# Replacements in a minibinder against a DUF2605 protein

The target was a DUF2605 domain-containing protein from Cyanophyceae.

Target sequence: MSKAKLLREILGPLLEDYRYWFERSRRFLQEETLEFISPEAQQALLERVLAAQAELQAAEALYQLSDNEVGVDPALMAKWHRLLMECAELGRRFRQIHPSSDSSDP

Starting binder: SEVLDKAEILIYAVQGFLLKVIFELASGKMPIKKLRKIARKQFNKFLKQLKEAIKKVKKDKKGDDKEHNIFENFLKGLQKAIKKVMKLLDELN

This is the structural model for those sequences.
Amino acid sequence: MSKAKLLREILGPLLEDYRYWFERSRRFLQEETLEFISPEAQQALLERVLAAQAELQAAEALYQLSDNEVGVDPALMAKWHRLLMECAELGRRFRQIHPSSDSSDP
Amino acid sequence: SEVLDKAEILIYAVQGFLLKVIFELASGKMPIKKLRKIARKQFNKFLKQLKEAIKKVKKDKKGDDKEHNIFENFLKGLQKAIKKVMKLLDELN
């Protein structure tokens, strides 16, 4: 058993999970108006999510083209994780204010 | 739903820790025996929390089956990921 096999079996699915969460965050930020932050702050956060999606797409392509041997920069993944947590907190706050929209479609 | 919000927090905590284990393995800076001990302790705690979260998500399911099913699938997927990582860590020198 090798470290490369372990990384391949875990990192790939984790990147797919991040892809799901970023797309969910993007739809939320584009389709809802968050009255508890300024329109400029919401737009800036959306732009950070769009940039992260582009970074993730490039990282997934390199990961797959390298036969799962090219890793992903830990600092980049930490940035993605923090951004996802920021979006998730806003989503939870939005649902708290709008209980009838308990769908987490964003 | 407060249950789904709590499940979301747990999902991100588990994903964050899995990421840390992956990068410690990739870097090679921490001895495998030490990483295995630390990871096993935290993974056992997460497995208990994931089991309880799955029960609560199933009990909370009402008229919004899509969202609850998505969260249940993520929680179960994380259980499988943890068990796989623990098995692989046990197989390393």

Every structure and every effect on binding described here was computed rather than measured.

## 1. Asp64Tyr

The binder's Asp64 sat in a loop with no consistent target contact. Replacing it with tyrosine was predicted to leave binding about the same. The ring found no steady partner either, suggesting that this position lay outside the interface. The starting design remained the current lead.

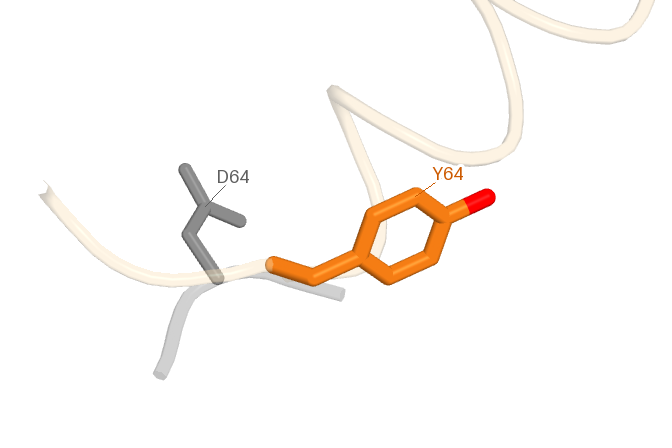
Asp64Tyr, with the old binder overlaid on the new pose, the old side chain gray and the new one orange; target residues, blue in close-ups, are too distant to appear. The close-ups each come from a single predicted structure, whose polar contacts are dashed; the text counts only contacts that most of the models share.

## 2. Gln15Arg + Phe74Met

In binder helix 1, Gln15 touched target Leu14 and hydrogen-bonded to Asp17, while Phe74 in helix 3 lay against target Asp17, Tyr20 and Trp21. This candidate was much less likely to bind than the current lead, by the model.

Met74 kept the ring's partners. Arg15 formed a salt bridge with target Asp17 but left Leu14 for Tyr18 and His81, and binder Asp5, Glu8 and Ile9 lost interactions with target Arg92. The longer arginine may have disturbed the seating of helix 1, although neither replacement was tested alone.

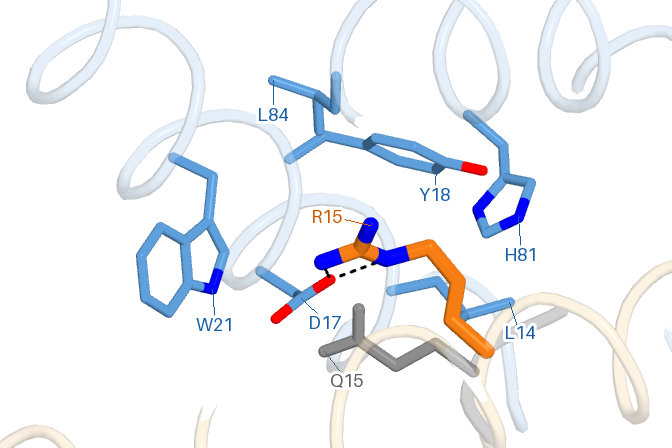
Gln15Arg among target Leu14, Asp17, Tyr18 and His81.

## 3. Phe74Arg + Val85Glu

Both replacements put charges on binder helix 3, where Phe74 covered target Asp17, Tyr20 and Trp21, and Val85 met target Ile10. Together they were predicted to impair binding severely. The binder could not be placed reliably, so no new contacts could be read. Burying charge against nonpolar surface was a plausible cost at either site.

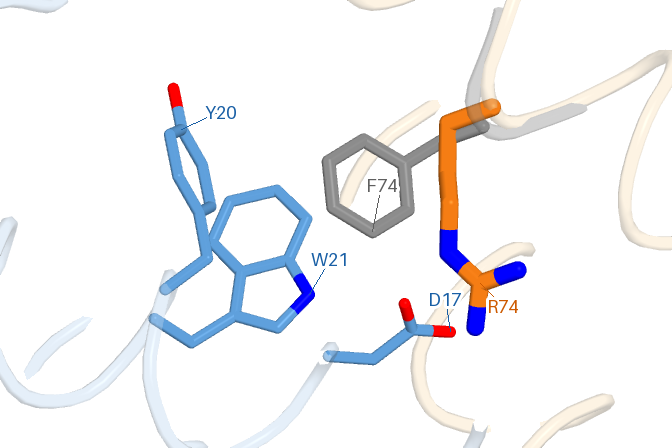
Phe74Arg overlaid on the earlier design's pose, beside target Asp17, Tyr20 and Trp21.

## 4. Glu8Ser

Glu8, in binder helix 1, rested on target Ala88 and formed salt bridges with Arg92 and Arg95. Serine here was predicted to diminish binding sharply. It only grazed Ala88 and Arg92, and the salt bridges were gone, suggesting that glutamate's reach and negative charge mattered.

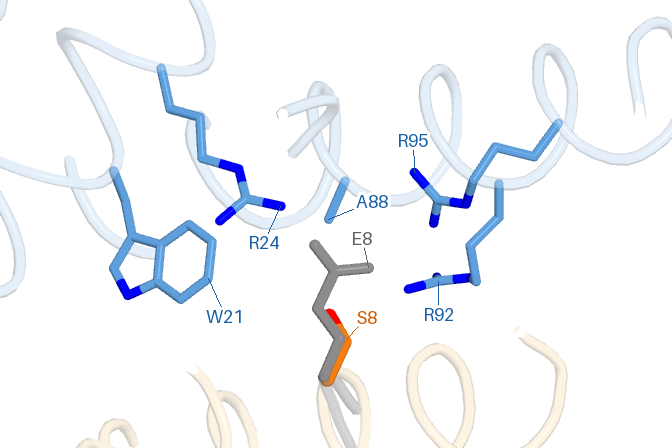
Glu8Ser near target Ala88, Arg92 and Arg95.

## 5. Phe74Gln

Glutamine replaced the binder ring that lay across target Asp17, Tyr20 and Trp21. By the model, this candidate was about as likely to bind as the current lead, which was retained. Gln74 lost Tyr20 but still lay against Asp17 and Trp21, and a new hydrogen bond to Trp21 may have compensated for the missing ring.

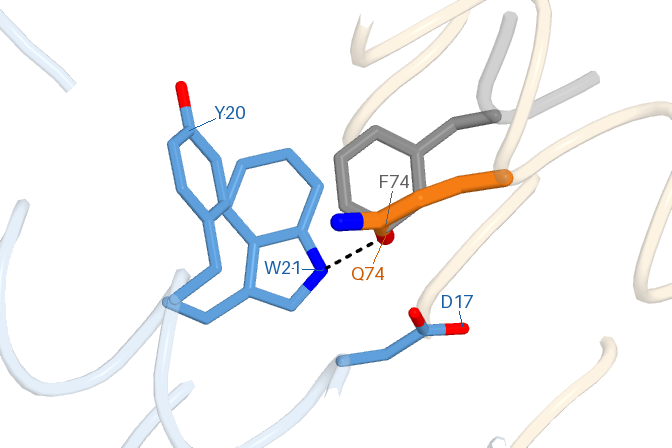
Phe74Gln with target Asp17, Tyr20 and Trp21.

## 6. Asp5Trp + Phe23Lys

Early in binder helix 1, Asp5 touched target Arg92 and formed a salt bridge with Arg95. Toward the other end, Phe23 nestled against target Val72, Pro74 and Met77. The double replacement was predicted to impair binding greatly, and no dependable bound arrangement emerged. Removing an acid beside the arginines or bringing lysine to a nonpolar patch could each have been responsible.

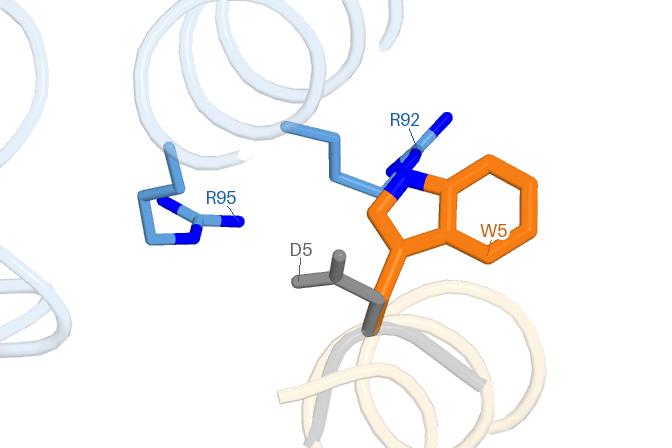
Asp5Trp overlaid on the earlier design's pose, near target Arg92 and Arg95.

## 7. Phe74Asn

This candidate put a short amide in place of binder Phe74, the neighbor of target Asp17, Tyr20 and Trp21. It was less likely to bind, by the model. Asn74 hydrogen-bonded to Asp17 but touched neither aromatic residue. One methylene shorter than glutamine, it probably could not reach Trp21.

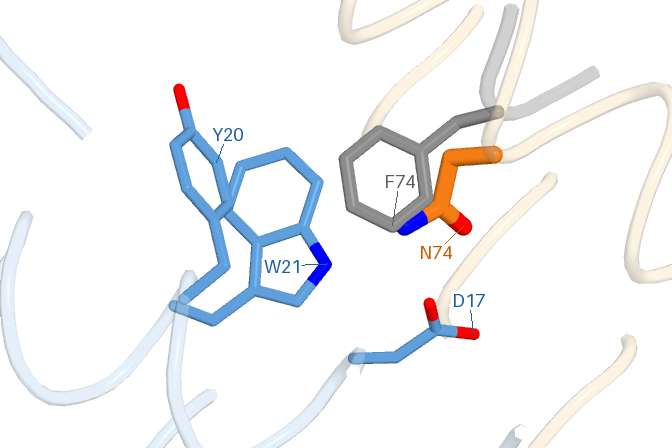
Phe74Asn beside target Asp17, Tyr20 and Trp21.

## 8. Phe74Trp

Tryptophan enlarged the binder ring facing the same three target residues. The replacement was predicted to diminish binding. Trp74 kept contact with target Trp21 but lost Asp17 and Tyr20, so fit seemed to count for more here than aromatic area.

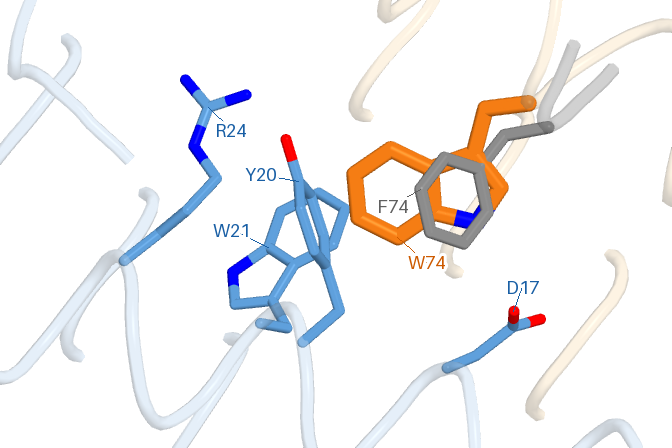
Phe74Trp with target Asp17, Tyr20, Trp21 and Arg24.

## 9. Phe23Tyr + Leu25Glu

In binder helix 1, Phe23 contacted target Val72, Pro74 and Met77, and Leu25 leaned on target Leu6. With both replaced, the binder was far less likely to bind, by the model. Its position was too uncertain to assign contacts. Both changes brought polar groups to hydrophobic surface, a likely penalty that could not be divided between them.

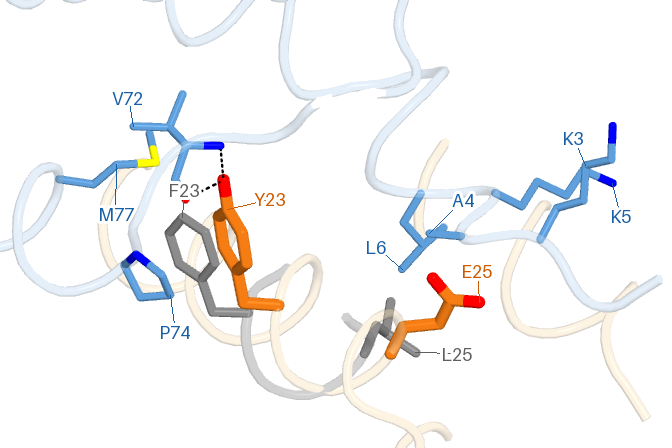
Phe23Tyr + Leu25Glu, with target residues including Leu6, Val72, Pro74 and Met77.

## 10. Glu67His + Phe71Gln

On binder helix 3, Glu67 formed a salt bridge with target Arg24, and Phe71 lay against target Trp21 and Arg24. This pair of replacements was predicted to impair binding. His67 instead touched Pro106 in the target's tail, while Gln71 only brushed Trp21 and Arg24. Binder Glu8 gained a salt bridge to Arg24, apparently too little to offset the losses.

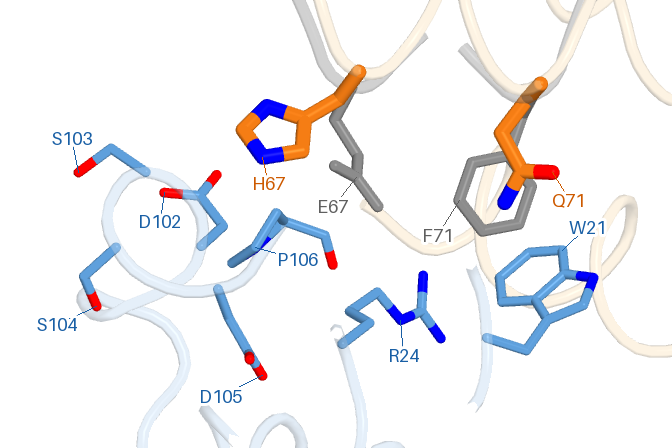
Glu67His + Phe71Gln near target Trp21, Arg24 and the tail from Asp102 to Pro106.

## 11. Glu8Trp

A bulky, neutral side chain replaced binder Glu8, the partner of target Ala88, Arg92 and Arg95. Predicted binding fell steeply, and the modelled complex was unreliable. Crowding may have contributed, but the serine result suggested that losing the acid could be enough.

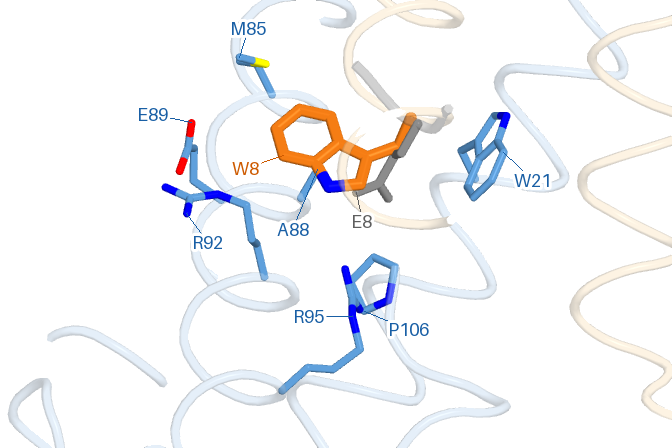
Glu8Trp with target residues including Ala88, Glu89, Arg92 and Arg95.

## 12. Glu91Ala

Glu91, at the end of binder helix 3, touched target Met1. Trimming it to alanine made little difference to predicted binding, and the current lead stayed. Ala91 had no steady partner, and binder Ile22 lost contact with target Leu7. The contact with the target's first residue was probably peripheral.

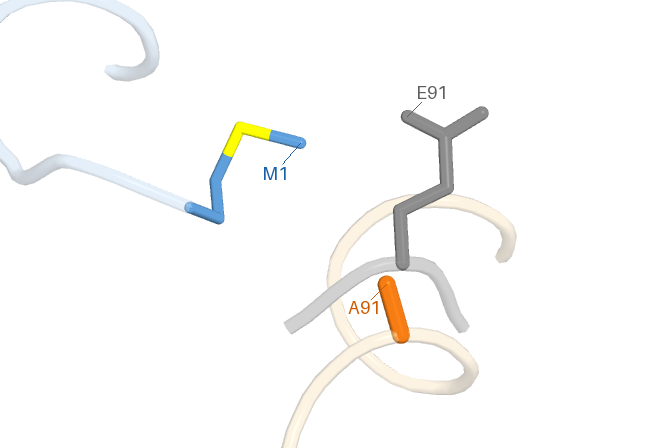
Glu91Ala beside target Met1.

## 13. Glu8Trp + Leu88Arg

Binder Glu8 bridged target Arg92 and Arg95, while Leu88 in helix 3 rested against target Met1 and Leu6. The model rated this candidate much less likely to bind and gave it no trustworthy placement. Glu8Trp alone had already caused a large predicted loss, so little could be inferred about Leu88Arg.

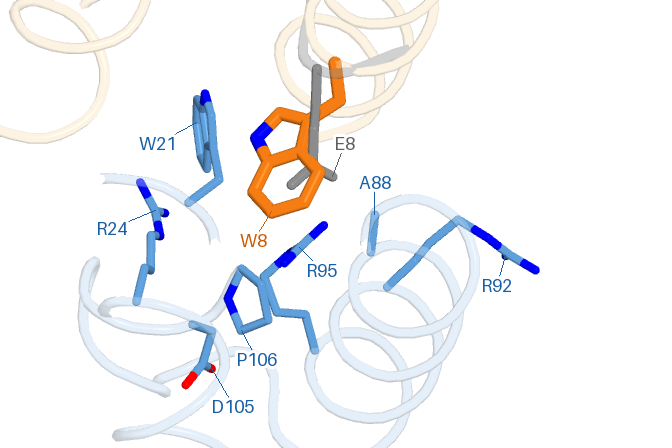
Glu8Trp in the double replacement, with target residues including Ala88, Arg92 and Arg95.

## 14. Glu8Tyr

Tyrosine took the place of binder Glu8 opposite target Ala88, Arg92 and Arg95. It was predicted to diminish binding heavily, and its contacts could not be established. A phenol can hydrogen-bond but is normally uncharged, so the missing carboxylate was the simplest explanation shared with serine and tryptophan.

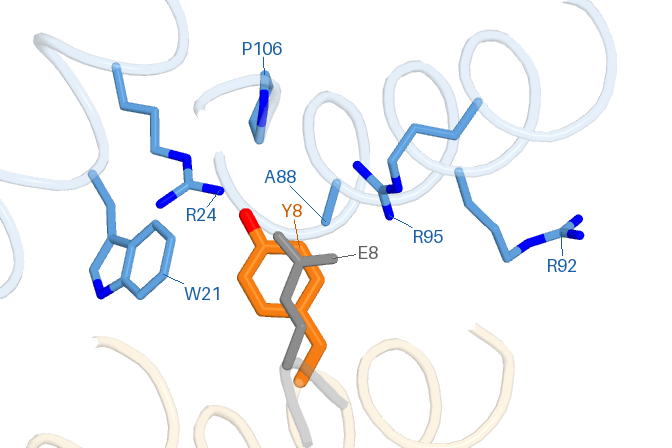
Glu8Tyr with target residues including Trp21, Ala88, Arg92 and Arg95.

## 15. Glu67Ser

This replacement removed the binder's helix 3 acid that paired with target Arg24. Binding was predicted to be essentially unchanged, and the candidate was not carried forward. Ser67 only skimmed target Ser103 and Asp105. Binder Glu8 picked up a salt bridge to Arg24, perhaps covering for the lost one.

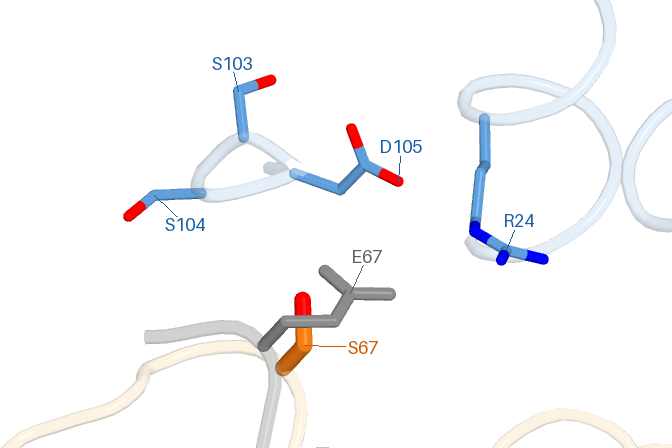
Glu67Ser near target Arg24, Ser103, Ser104 and Asp105.

## 16. Phe71Val

Binder Phe71, lying against target Trp21 and Arg24, was reduced to valine. By the model, the candidate was about as likely to bind, leaving the current lead in place. Val71 made no lasting contact, and binder Glu8 traded its salt bridge with target Arg92 for one with Arg24. Positions 67 and 71 thus each tolerated a single change; candidate 10 may have suffered from altering both, or from its particular residues.

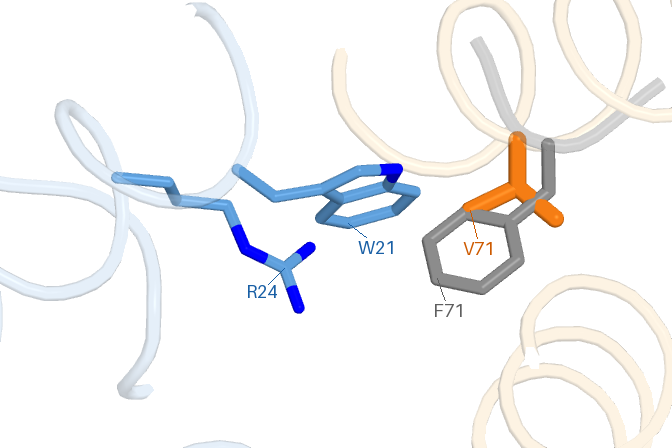
Phe71Val beside target Trp21 and Arg24.

## 17. Phe23Trp + Phe74Tyr

Two binder rings grew: Phe23, against target Val72, Pro74 and Met77, and Phe74, against target Asp17, Tyr20 and Trp21. The combination was predicted to impair binding.

Trp23 touched target Pro74 and Ala75 but lost Val72 and Met77. Tyr74 contacted and hydrogen-bonded to target Asp17 and Trp21 but lost Tyr20. Binder Leu19 also moved from target Leu14 to Ala78. Poorer nonpolar fit may have outweighed the new hydrogen bonds, though neither replacement was isolated.

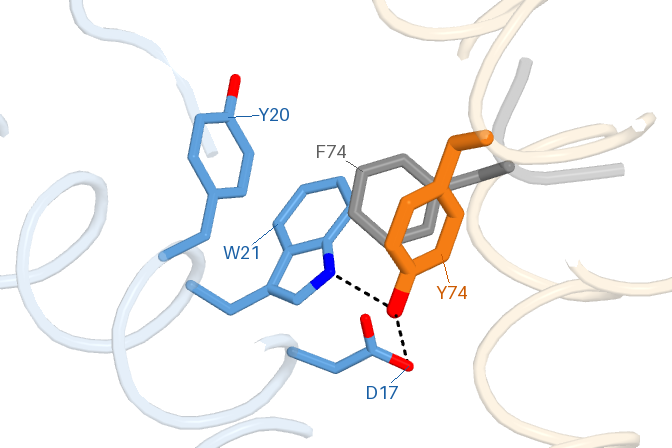
Phe74Tyr with target Asp17, Tyr20 and Trp21.

## 18. Tyr12Phe

Tyr12, in binder helix 1, sat among target Trp21, His81, Leu84, Met85 and Ala88, with a backbone hydrogen bond to His81. Removing its hydroxyl was predicted to boost binding greatly, and this candidate became the current lead.

Phe12 kept all the same interactions, and binder Glu8 gained a contact with target Trp21, so the contacts hardly explained so large an effect. Possibly the hydroxyl had been costly to strip of water in this largely nonpolar pocket.

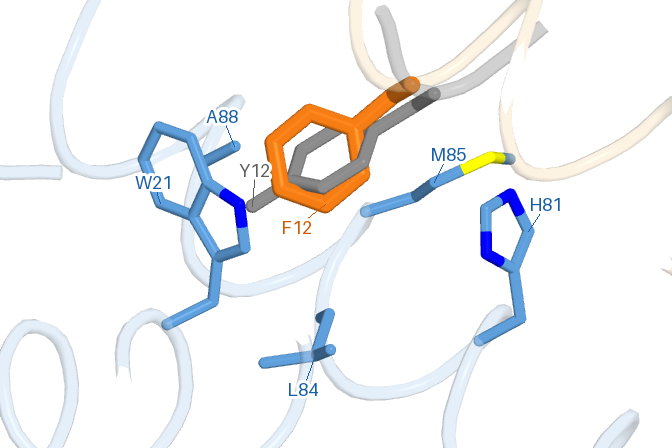
Tyr12Phe among target Trp21, His81, Leu84, Met85 and Ala88.

## 19. Ile22Tyr + Phe23Ala

In helix 1 of the current lead, now carrying Phe12, Ile22 touched target Leu7 and Ile10, and Phe23 touched target Pro74 and Ala78. The two replacements were predicted to improve binding further, and both were kept.

Tyr22 retained target Leu7 and Ile10, added Leu11, Pro74 and Met77, and hydrogen-bonded to the backbone of Val72. Ala23 still met target Pro74. Shrinking position 23 may have made room for the neighboring ring to span two target helices, but the gain could only be assigned to the pair.

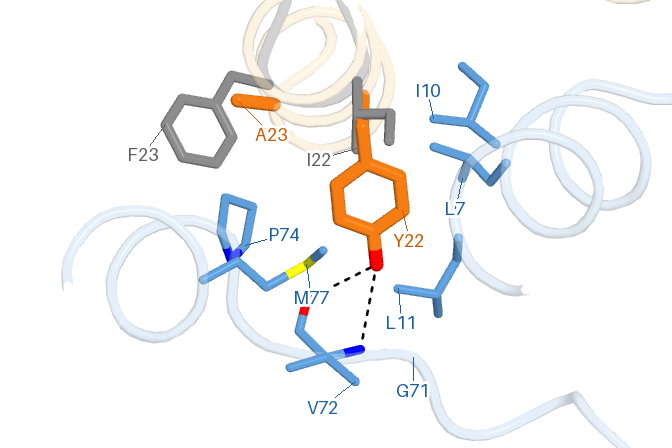
Ile22Tyr + Phe23Ala with target Leu7, Ile10, Leu11, Val72, Pro74 and Met77.

## The final design and what the predictions favored

The best design carried Tyr12Phe + Ile22Tyr + Phe23Ala. It had a confidently modelled interface and was far more likely to bind than the starting design, by the model.

Final binder: SEVLDKAEILIFAVQGFLLKVYAELASGKMPIKKLRKIARKQFNKFLKQLKEAIKKVKKDKKGDDKEHNIFENFLKGLQKAIKKVMKLLDELN

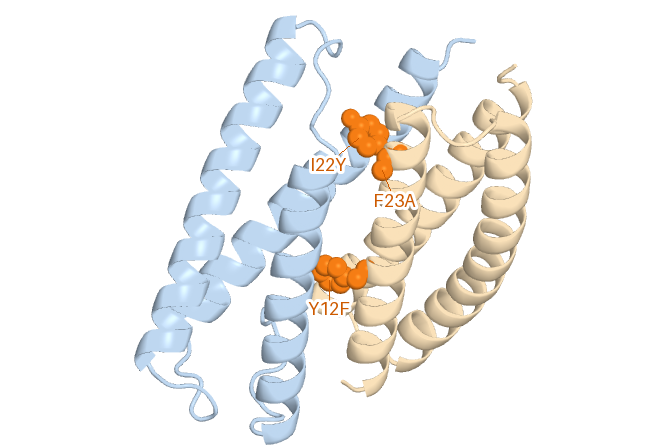
The final complex, with the target pale blue, the binder pale orange and the side chains that differ from the start as orange spheres.

The predictions favored three anchors along binder helix 1. Position 8 called for glutamate facing target Arg92 and Arg95, with binder Asp5 alongside. Position 12 preferred phenylalanine to tyrosine in the pocket lined by target Trp21, His81, Leu84, Met85 and Ala88. Tyrosine at 22, paired with alanine at 23, suited the hydrophobic surface around target Leu7, Leu11 and Met77.

On binder helix 3, position 74 did best with phenylalanine or glutamine, both of which lay against target Asp17 and Trp21. Binder positions 64, 67, 71 and 91 each tolerated the single replacement tried.

The predictions argued against removing the acid at binder position 8, placing asparagine or tryptophan at 74, or combining Glu67His with Phe71Gln. More tentatively, because the evidence came from paired replacements, they favored retaining Gln15 and keeping charge away from binder positions 23, 25 and 85, which faced nonpolar target surface.